Student: The target is a DNA polymerase beta domain protein region from Methanoplanus limicola, and the binder is an antibody Fv, numbered sequentially along each chain.

Target sequence: MLNTAKKFSELIRLKFRDKIKDIIVFGSVARHEETEMSDIDILVITKISDFRLKHSIISEAFDMSIESGHYISVKVLDETEYQKKKYLSFFRNISADGIAV

Starting design: VH: EVQLQESGPSLVKPSQTLSLTCSVTGDSITDDLWSWIRKFPGNKLEYMGYIYNESNRDYHPSLKSRISITRDTSKNQHYLQLSSVTTEDTATYYCANTEEGYWGEGTLVTVSA VL: DIVLTQSPATLSVTPGDSVSLSCRASQSVKPFVHWYQQKSHESPRLLIKYRRTRESGIPSRFSGSGSGTDFTLSINSVETEDFGMYFCQQRRKDPFTFGGGTKLEIK

Predicted structure:
Amino acid sequence: MLNTAKKFSELIRLKFRDKIKDIIVFGSVARHEETEMSDIDILVITKISDFRLKHSIISEAFDMSIESGHYISVKVLDETEYQKKKYLSFFRNISADGIAV
Amino acid sequence: EVQLQESGPSLVKPSQTLSLTCSVTGDSITDDLWSWIRKFPGNKLEYMGYIYNESNRDYHPSLKSRISITRDTSKNQHYLQLSSVTTEDTATYYCANTEEGYWGEGTLVTVSA
Amino acid sequence: DIVLTQSPATLSVTPGDSVSLSCRASQSVKPFVHWYQQKSHESPRLLIKYRRTRESGIPSRFSGSGSGTDFTLSINSVETEDFGMYFCQQRRKDPFTFGGGTKLEIK
Repeated sequence: MLNTAKKFSELIRLKFRDKIKDIIVFGSVARHEETEMSDIDILVITKISDFRLKHSIISEAFDMSIESGHYISVKVLDETEYQKKKYLSFFRNISADGIAV
Repeated sequence: EVQLQESGPSLVKPSQTLSLTCSVTGDSITDDLWSWIRKFPGNKLEYMGYIYNESNRDYHPSLKSRISITRDTSKNQHYLQLSSVTTEDTATYYCANTEEGYWGEGTLVTVSA
Repeated sequence: DIVLTQSPATLSVTPGDSVSLSCRASQSVKPFVHWYQQKSHESPRLLIKYRRTRESGIPSRFSGSGSGTDFTLSINSVETEDFGMYFCQQRRKDPFTFGGGTKLEIK
């Protein structure tokens, strides 16, 4: 599952290049607690505020979910949104346990 | 807590321009899908369009010739203008940020001679 | 435009029943379906984003599933506060469109 997340990261960085700031795996995969049925939880932080970019990233996650047989559950925030939300417990846990890819 | 409130006329004559204001409290209007949605009699919902920022707007194709959605970040407001209204524009109008799930209470606008 | 067809139009149930509400798209919308609840005299409330992601504060008895053209909102053990209108919305292609709604009412 981590290999699938790394493949997703490579695809996203190739397709969207300098618009991507960070891609972080979190949840059970990041804690090495995943089962065969676990989602692959991914946070994508973009450098720009662009709804079409967010939409495209979500579409790529869906397509790769179909190809890989593992559900990629992606959250997409621009850097401004992330800075506003990073103190919430959900995002603090990602900072603590997440794996940059 | 984020709150959205619509304001404007409840009655507009045909051929006039409908102008509505959405006032946002509890957060700043940042780049996001600041939207207008209307509900017709019979519970049909229509997504009218959004302003993401000054360079990124989109409107329902059937409304493009007569709709404008704008914002004023200093007043923390966004606006709907719908020109050349007819009785078919009678609906409850909602402002929303549909990505965050925030909706105003809605305002009924009747278009009648 | 992508047409969303919701069925049934009306669903009459007793509190405690489990139900499934259907939303079918005229073409694939991938995961880009949101679900809303609207009770009488209230504004719509976002329940589910992107076919299955439950919004914060939404009870776990609500779940979403499906993909492509066929989507389902499930309510496990309906409570009296759940009666009202339910709408799906597709957000894959402009214009974003809503289904016609399913009315969930007490039997």

What is the site like?

Tutor: It centers on a target helix bearing Phe51, His55, Ile58 and Phe62, flanked by loops, strands and a second, charged helix. All structures and binding effects here are computed, not measured, however believable they seem.

Student: Taking the starting design as the reference, what does VL P31N + VL F32I do?

Tutor: The calculation strongly disfavors it. In the reference, VL Pro31 rests against target Phe62, and VL Phe32 covers target His55, Ile58 and Ser59. The new design cannot be placed reliably; perhaps it misses proline's rigidity, the broad aromatic ring, or both.

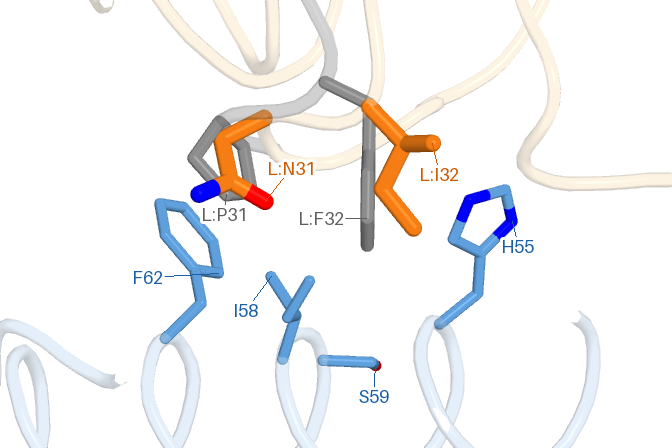
VL P31N + VL F32I near target His55, Ile58, Ser59 and Phe62, with old side chains gray, new ones orange and target residues blue. In every panel, a dashed line is a polar contact in that particular model; the discussion ignores those that don't recur across predictions.

Student: And VL F32H + VL Y50F + VL R92K?

Tutor: That is expected to hurt badly. Besides VL Phe32, it alters VL Tyr50, which lies against target Ile58, and VL Arg92, whose backbone hydrogen-bonds to target His55. The changes look conservative, but no dependable pose emerges to explain the loss.

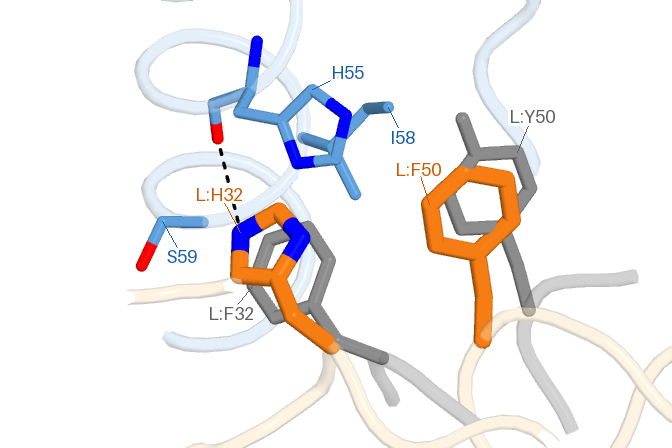
VL F32H + VL Y50F beside target His55, Ile58 and Ser59.

Student: What about VL Y50E + VL R52W?

Tutor: It is heavily disfavored by the calculation. VL Tyr50 gives up target Ile58, and VL Arg52 loses its salt bridge to target Asp39 and its contact with Tyr71. Neither replacement holds the target steadily. Glutamate is probably a poor partner for isoleucine, and tryptophan cannot pair charges with aspartate.

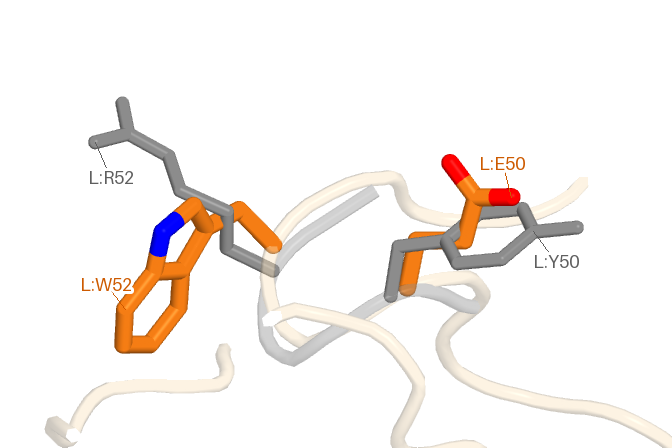
VL Y50E + VL R52W, with the old binder laid onto the new pose and no target residue close enough to draw.

Student: How does VL P31S + VL R52G fare?

Tutor: Expect it to hurt greatly. It removes the proline beside target Phe62 and the arginine paired with target Asp39, and the pose becomes uncertain. Smaller, more flexible residues may loosen both loops.

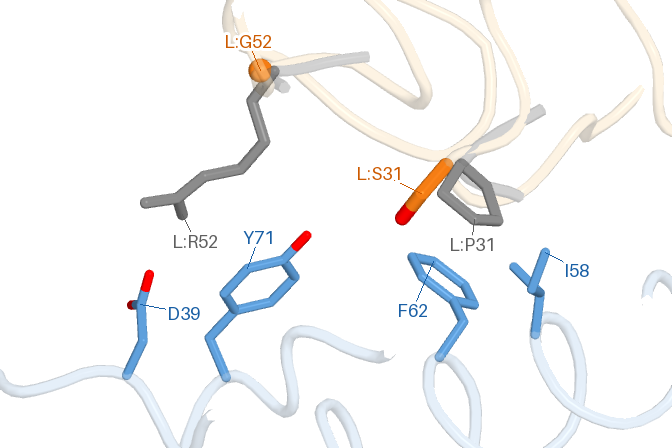
VL P31S + VL R52G laid onto the earlier pose, with target Asp39, Ile58, Phe62 and Tyr71.

Student: What happens with VH Y52D + VL T53E?

Tutor: The calculation favors this design, which becomes the reference. VH Tyr52 lies along target Ser49, Asp50 and Phe51; aspartate trades that for a salt bridge to target Arg52. VL Thr53 only grazes target Lys75, whereas glutamate hydrogen-bonds to target Tyr71. VH Glu99 and Glu100 also pair with target Lys54, so better charge matching is a plausible reason.

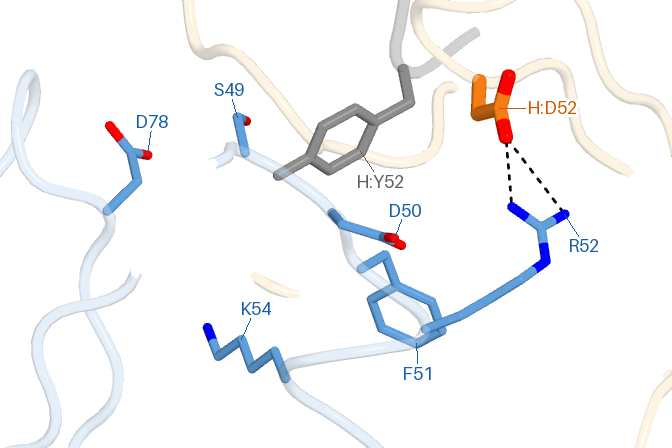
VH Y52D among target Ser49, Asp50, Phe51, Arg52, Lys54 and Asp78.

Student: From there, VH D31R + VH N53E?

Tutor: It is expected to help, and both changes carry forward. VH Asp31 sits uncomfortably near target Asp78 and Glu81; arginine turns that likely repulsion into a salt bridge with Asp78. VH Asn53 has no lasting contact, while glutamate hydrogen-bonds to target Ser49 and the Phe51 backbone. Either change could supply the gain.

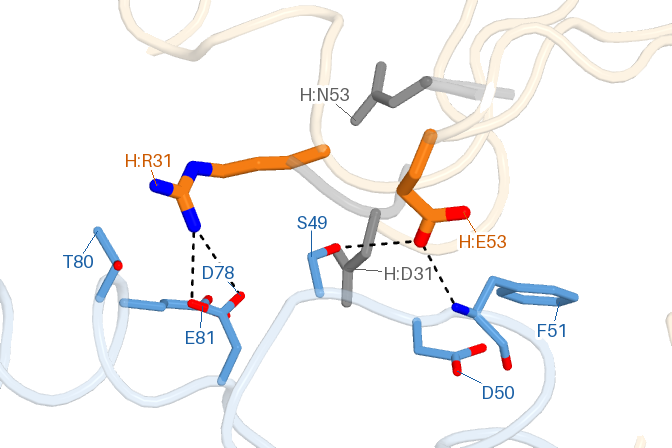
VH D31R + VH N53E with target Ser49, Asp50, Phe51, Asp78, Thr80 and Glu81.

Student: And VL F32A + VL R51S?

Tutor: This one is sharply disfavored by the calculation, with no trustworthy pose. VL Arg51 merely brushes target Phe62 and Tyr71, so stripping the VL Phe32 ring from the helix is the likelier cause, though that is an inference.

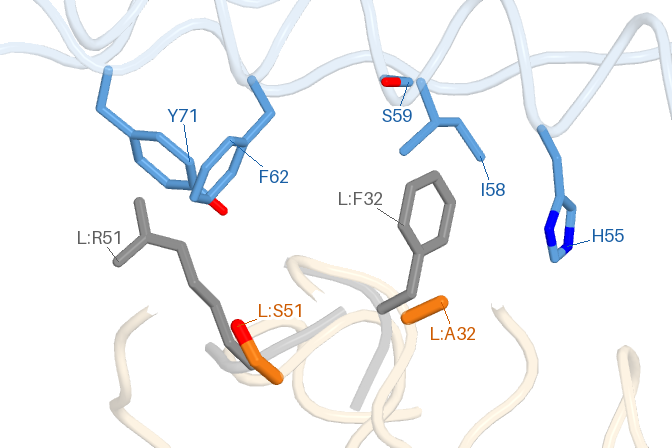
VL F32A + VL R51S near target His55, Ile58, Ser59, Phe62 and Tyr71.

Student: What of VH E53N + VL R51M?

Tutor: That is expected to hurt considerably. Back as asparagine, VH position 53 keeps only a hydrogen bond to the target Ser49 backbone. VL Met51 settles against target Phe62, but VL Lys30 loses its hydrogen bond to target Ser59 and salt bridge to Asp63. The new nonpolar contact apparently cannot repay those losses.

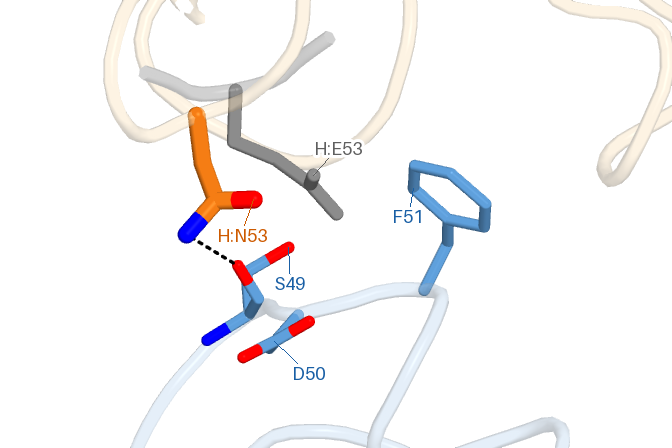
VH E53N beside target Ser49, Asp50 and Phe51.

Student: How about VH E53D + VL F32T?

Tutor: The calculation disfavors it by a wide margin and offers no reliable pose. Aspartate keeps the charge but may be too short for the target Ser49 loop, while threonine cannot cover the helix like phenylalanine. Their effects cannot be separated.

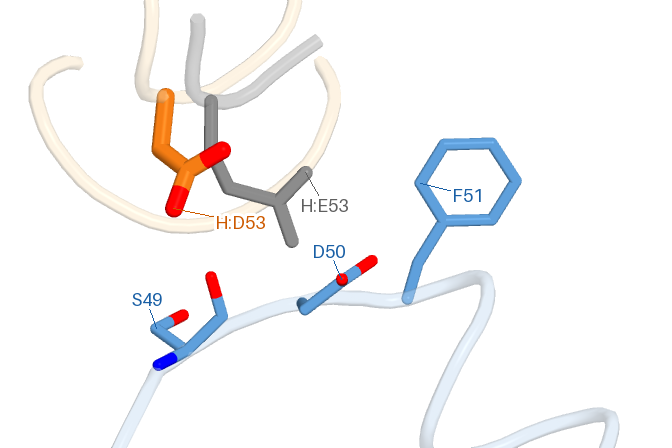
VH E53D with target Ser49, Asp50 and Phe51.

Student: What does VH L33V + VL K30M do?

Tutor: It is expected to hurt. VH Val33 still meets target Phe51, as leucine does. VL Met30 retains contact with target Phe62 but lacks lysine's bonds to Ser59 and Asp63, which suggests that the charged tip matters.

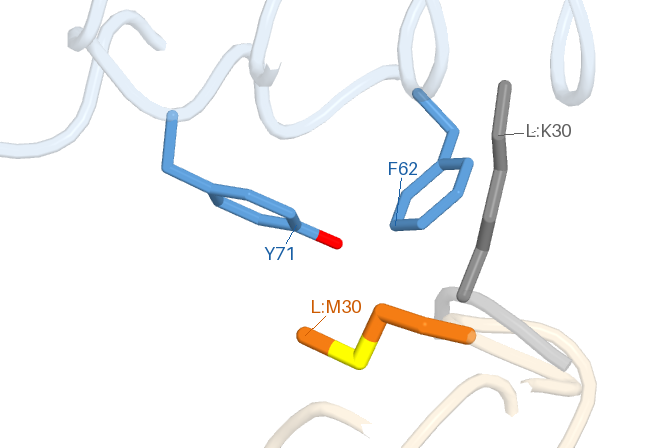
VL K30M with target Phe62 and Tyr71, the old binder laid onto the new pose.

Student: And VH Y50F + VL Y50P?

Tutor: Strongly disfavored by the calculation, with the pose left unresolved. VH Phe50 lacks the hydroxyl that could maintain tyrosine's hydrogen bond to target Arg52. VL Pro50 removes the ring against target Ile58 and may distort its loop.

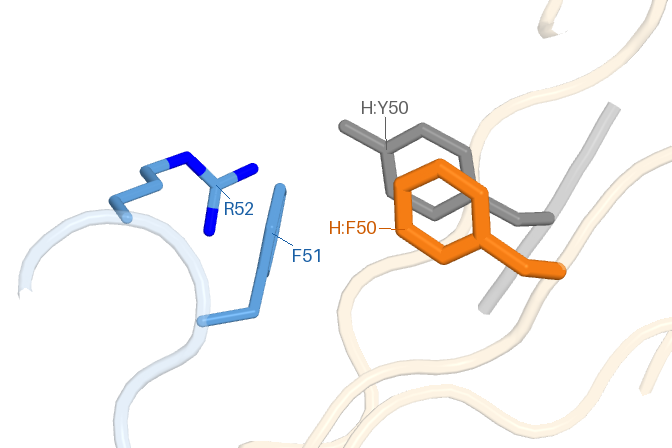
VH Y50F near target Phe51 and Arg52.

Student: What about VH E54K + VL R51A + VL R91D?

Tutor: This design is favored by the calculation and becomes the reference. VH position 54 goes from no stable contact to skimming target Asp50, and VL Ala51 drops arginine's faint contacts. VL Asp91 rests against target His55, though the backbone hydrogen bonds from VL positions 91 and 92 disappear. These contacts do not clearly explain the gain; less positive charge on VL, near target Arg52 and Lys54, may contribute.

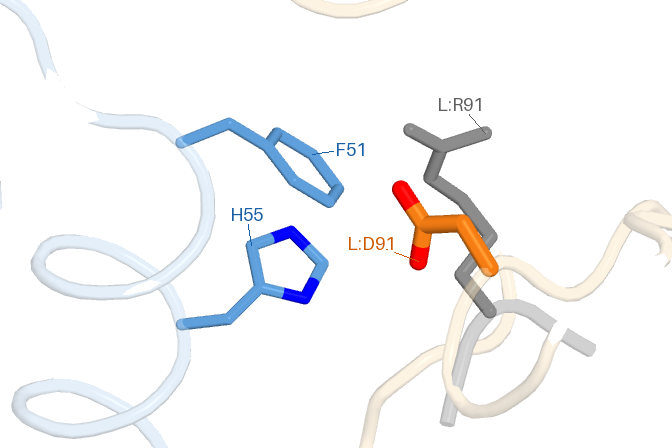
VL R91D beside target Phe51 and His55.

Student: How does VH Y50W + VL F32R + VL R92E fare?

Tutor: Expect it to hurt. VL Glu92 gains hydrogen bonds to target His55, but VL Arg32 touches only His55, abandoning Ile58 and Ser59. VH Trp50 leans on target Arg52 without tyrosine's hydrogen bond, and VH Glu99 loses target Lys54. The losses seem to outweigh the new bonds.

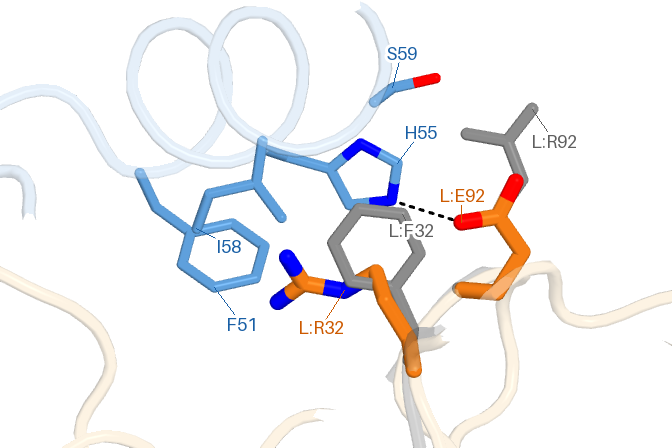
VL F32R + VL R92E with target Phe51, His55, Ile58 and Ser59.

Student: And VH D32E + VH L33A?

Tutor: The calculation is about neutral, so the reference stays. VH Glu32 preserves the backbone hydrogen bond to target Ser49 and adds a salt bridge to Lys54. VH Ala33 still touches target Phe51, now joined by VH Tyr50 and Asp52, which may compensate for its smaller size.

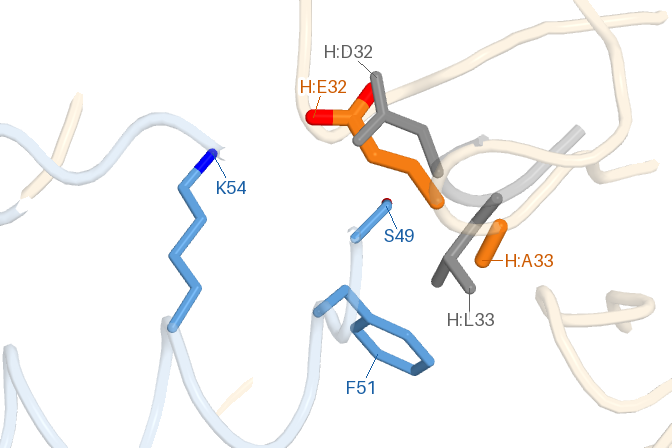
VH D32E + VH L33A near target Ser49, Phe51 and Lys54.

Student: What happens with VH D32H + VL E53T?

Tutor: It is expected neither to help nor to hurt, and the reference stands. VH His32 keeps the bond to target Ser49, as suits a backbone contact. VL Thr53 loses glutamate's hydrogen bonds to target Tyr71 and Ser73, while VH Glu100 regains target Lys54. Those hydrogen bonds may be dispensable, or their loss offset.

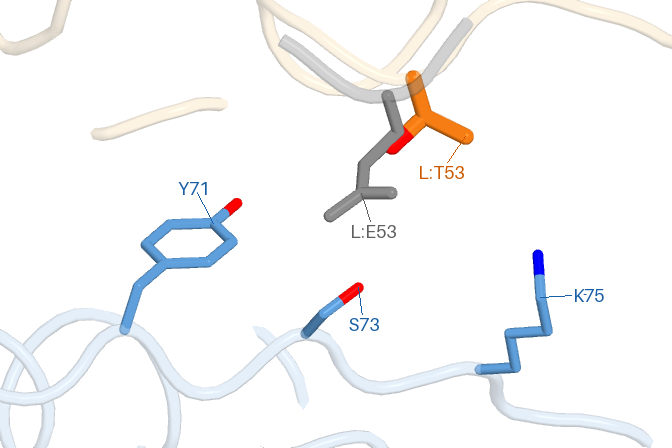
VL E53T beside target Tyr71, Ser73 and Lys75.

Student: Which design is best overall?

Tutor: The one carrying VH D31R + VH Y52D + VH N53E + VH E54K + VL R51A + VL T53E + VL R91D. The calculation favors it greatly over the start, and its modelled interface is confident.

Final design: VH: EVQLQESGPSLVKPSQTLSLTCSVTGDSITRDLWSWIRKFPGNKLEYMGYIDEKSNRDYHPSLKSRISITRDTSKNQHYLQLSSVTTEDTATYYCANTEEGYWGEGTLVTVSA VL: DIVLTQSPATLSVTPGDSVSLSCRASQSVKPFVHWYQQKSHESPRLLIKYARERESGIPSRFSGSGSGTDFTLSINSVETEDFGMYFCQQDRKDPFTFGGGTKLEIK

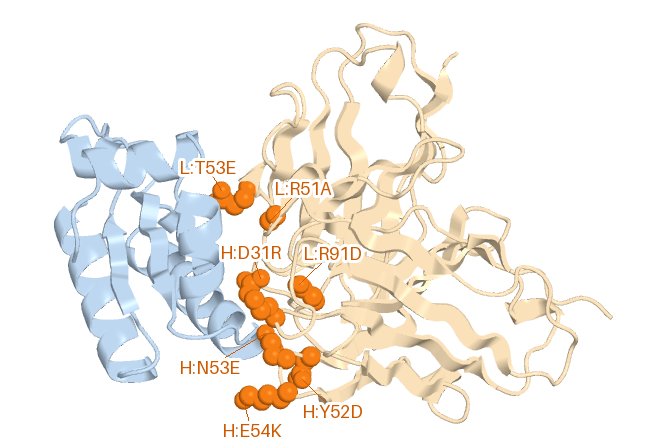
The whole final complex, with the target pale blue, the binder pale orange and side chains that differ from the start as orange spheres.

Student: So what does this target want from a binder?

Tutor: The predictions favor nonpolar cover for its central helix: VL Phe32 over target His55, Ile58 and Ser59, VL Tyr50 at Ile58, VL Pro31 at Phe62, and VL Phe96 and VH Leu33 at Phe51.

Around that, they favor matched charges: VL Lys30 for target Asp63, VL Arg52 for Asp39, VH Arg31 for Asp78 and Glu81, and VH Asp27, Glu99 and Glu100 for Lys84, Lys54 and Lys85. Target Arg52 takes a hydrogen bond from VH Tyr50 and, in the final model, pairs with VL Asp94 rather than VH Asp52. The target Ser49 loop suits a long hydrogen-bonding side chain, VH Glu53.

VH position 32 and VL position 53 look more forgiving. The predictions discourage placing an acid beside target Asp78, removing the charge at VL position 30 or 52, and replacing VL Pro31, Phe32 or either Tyr50. Since changes always come in groups, each position's individual share remains an inference.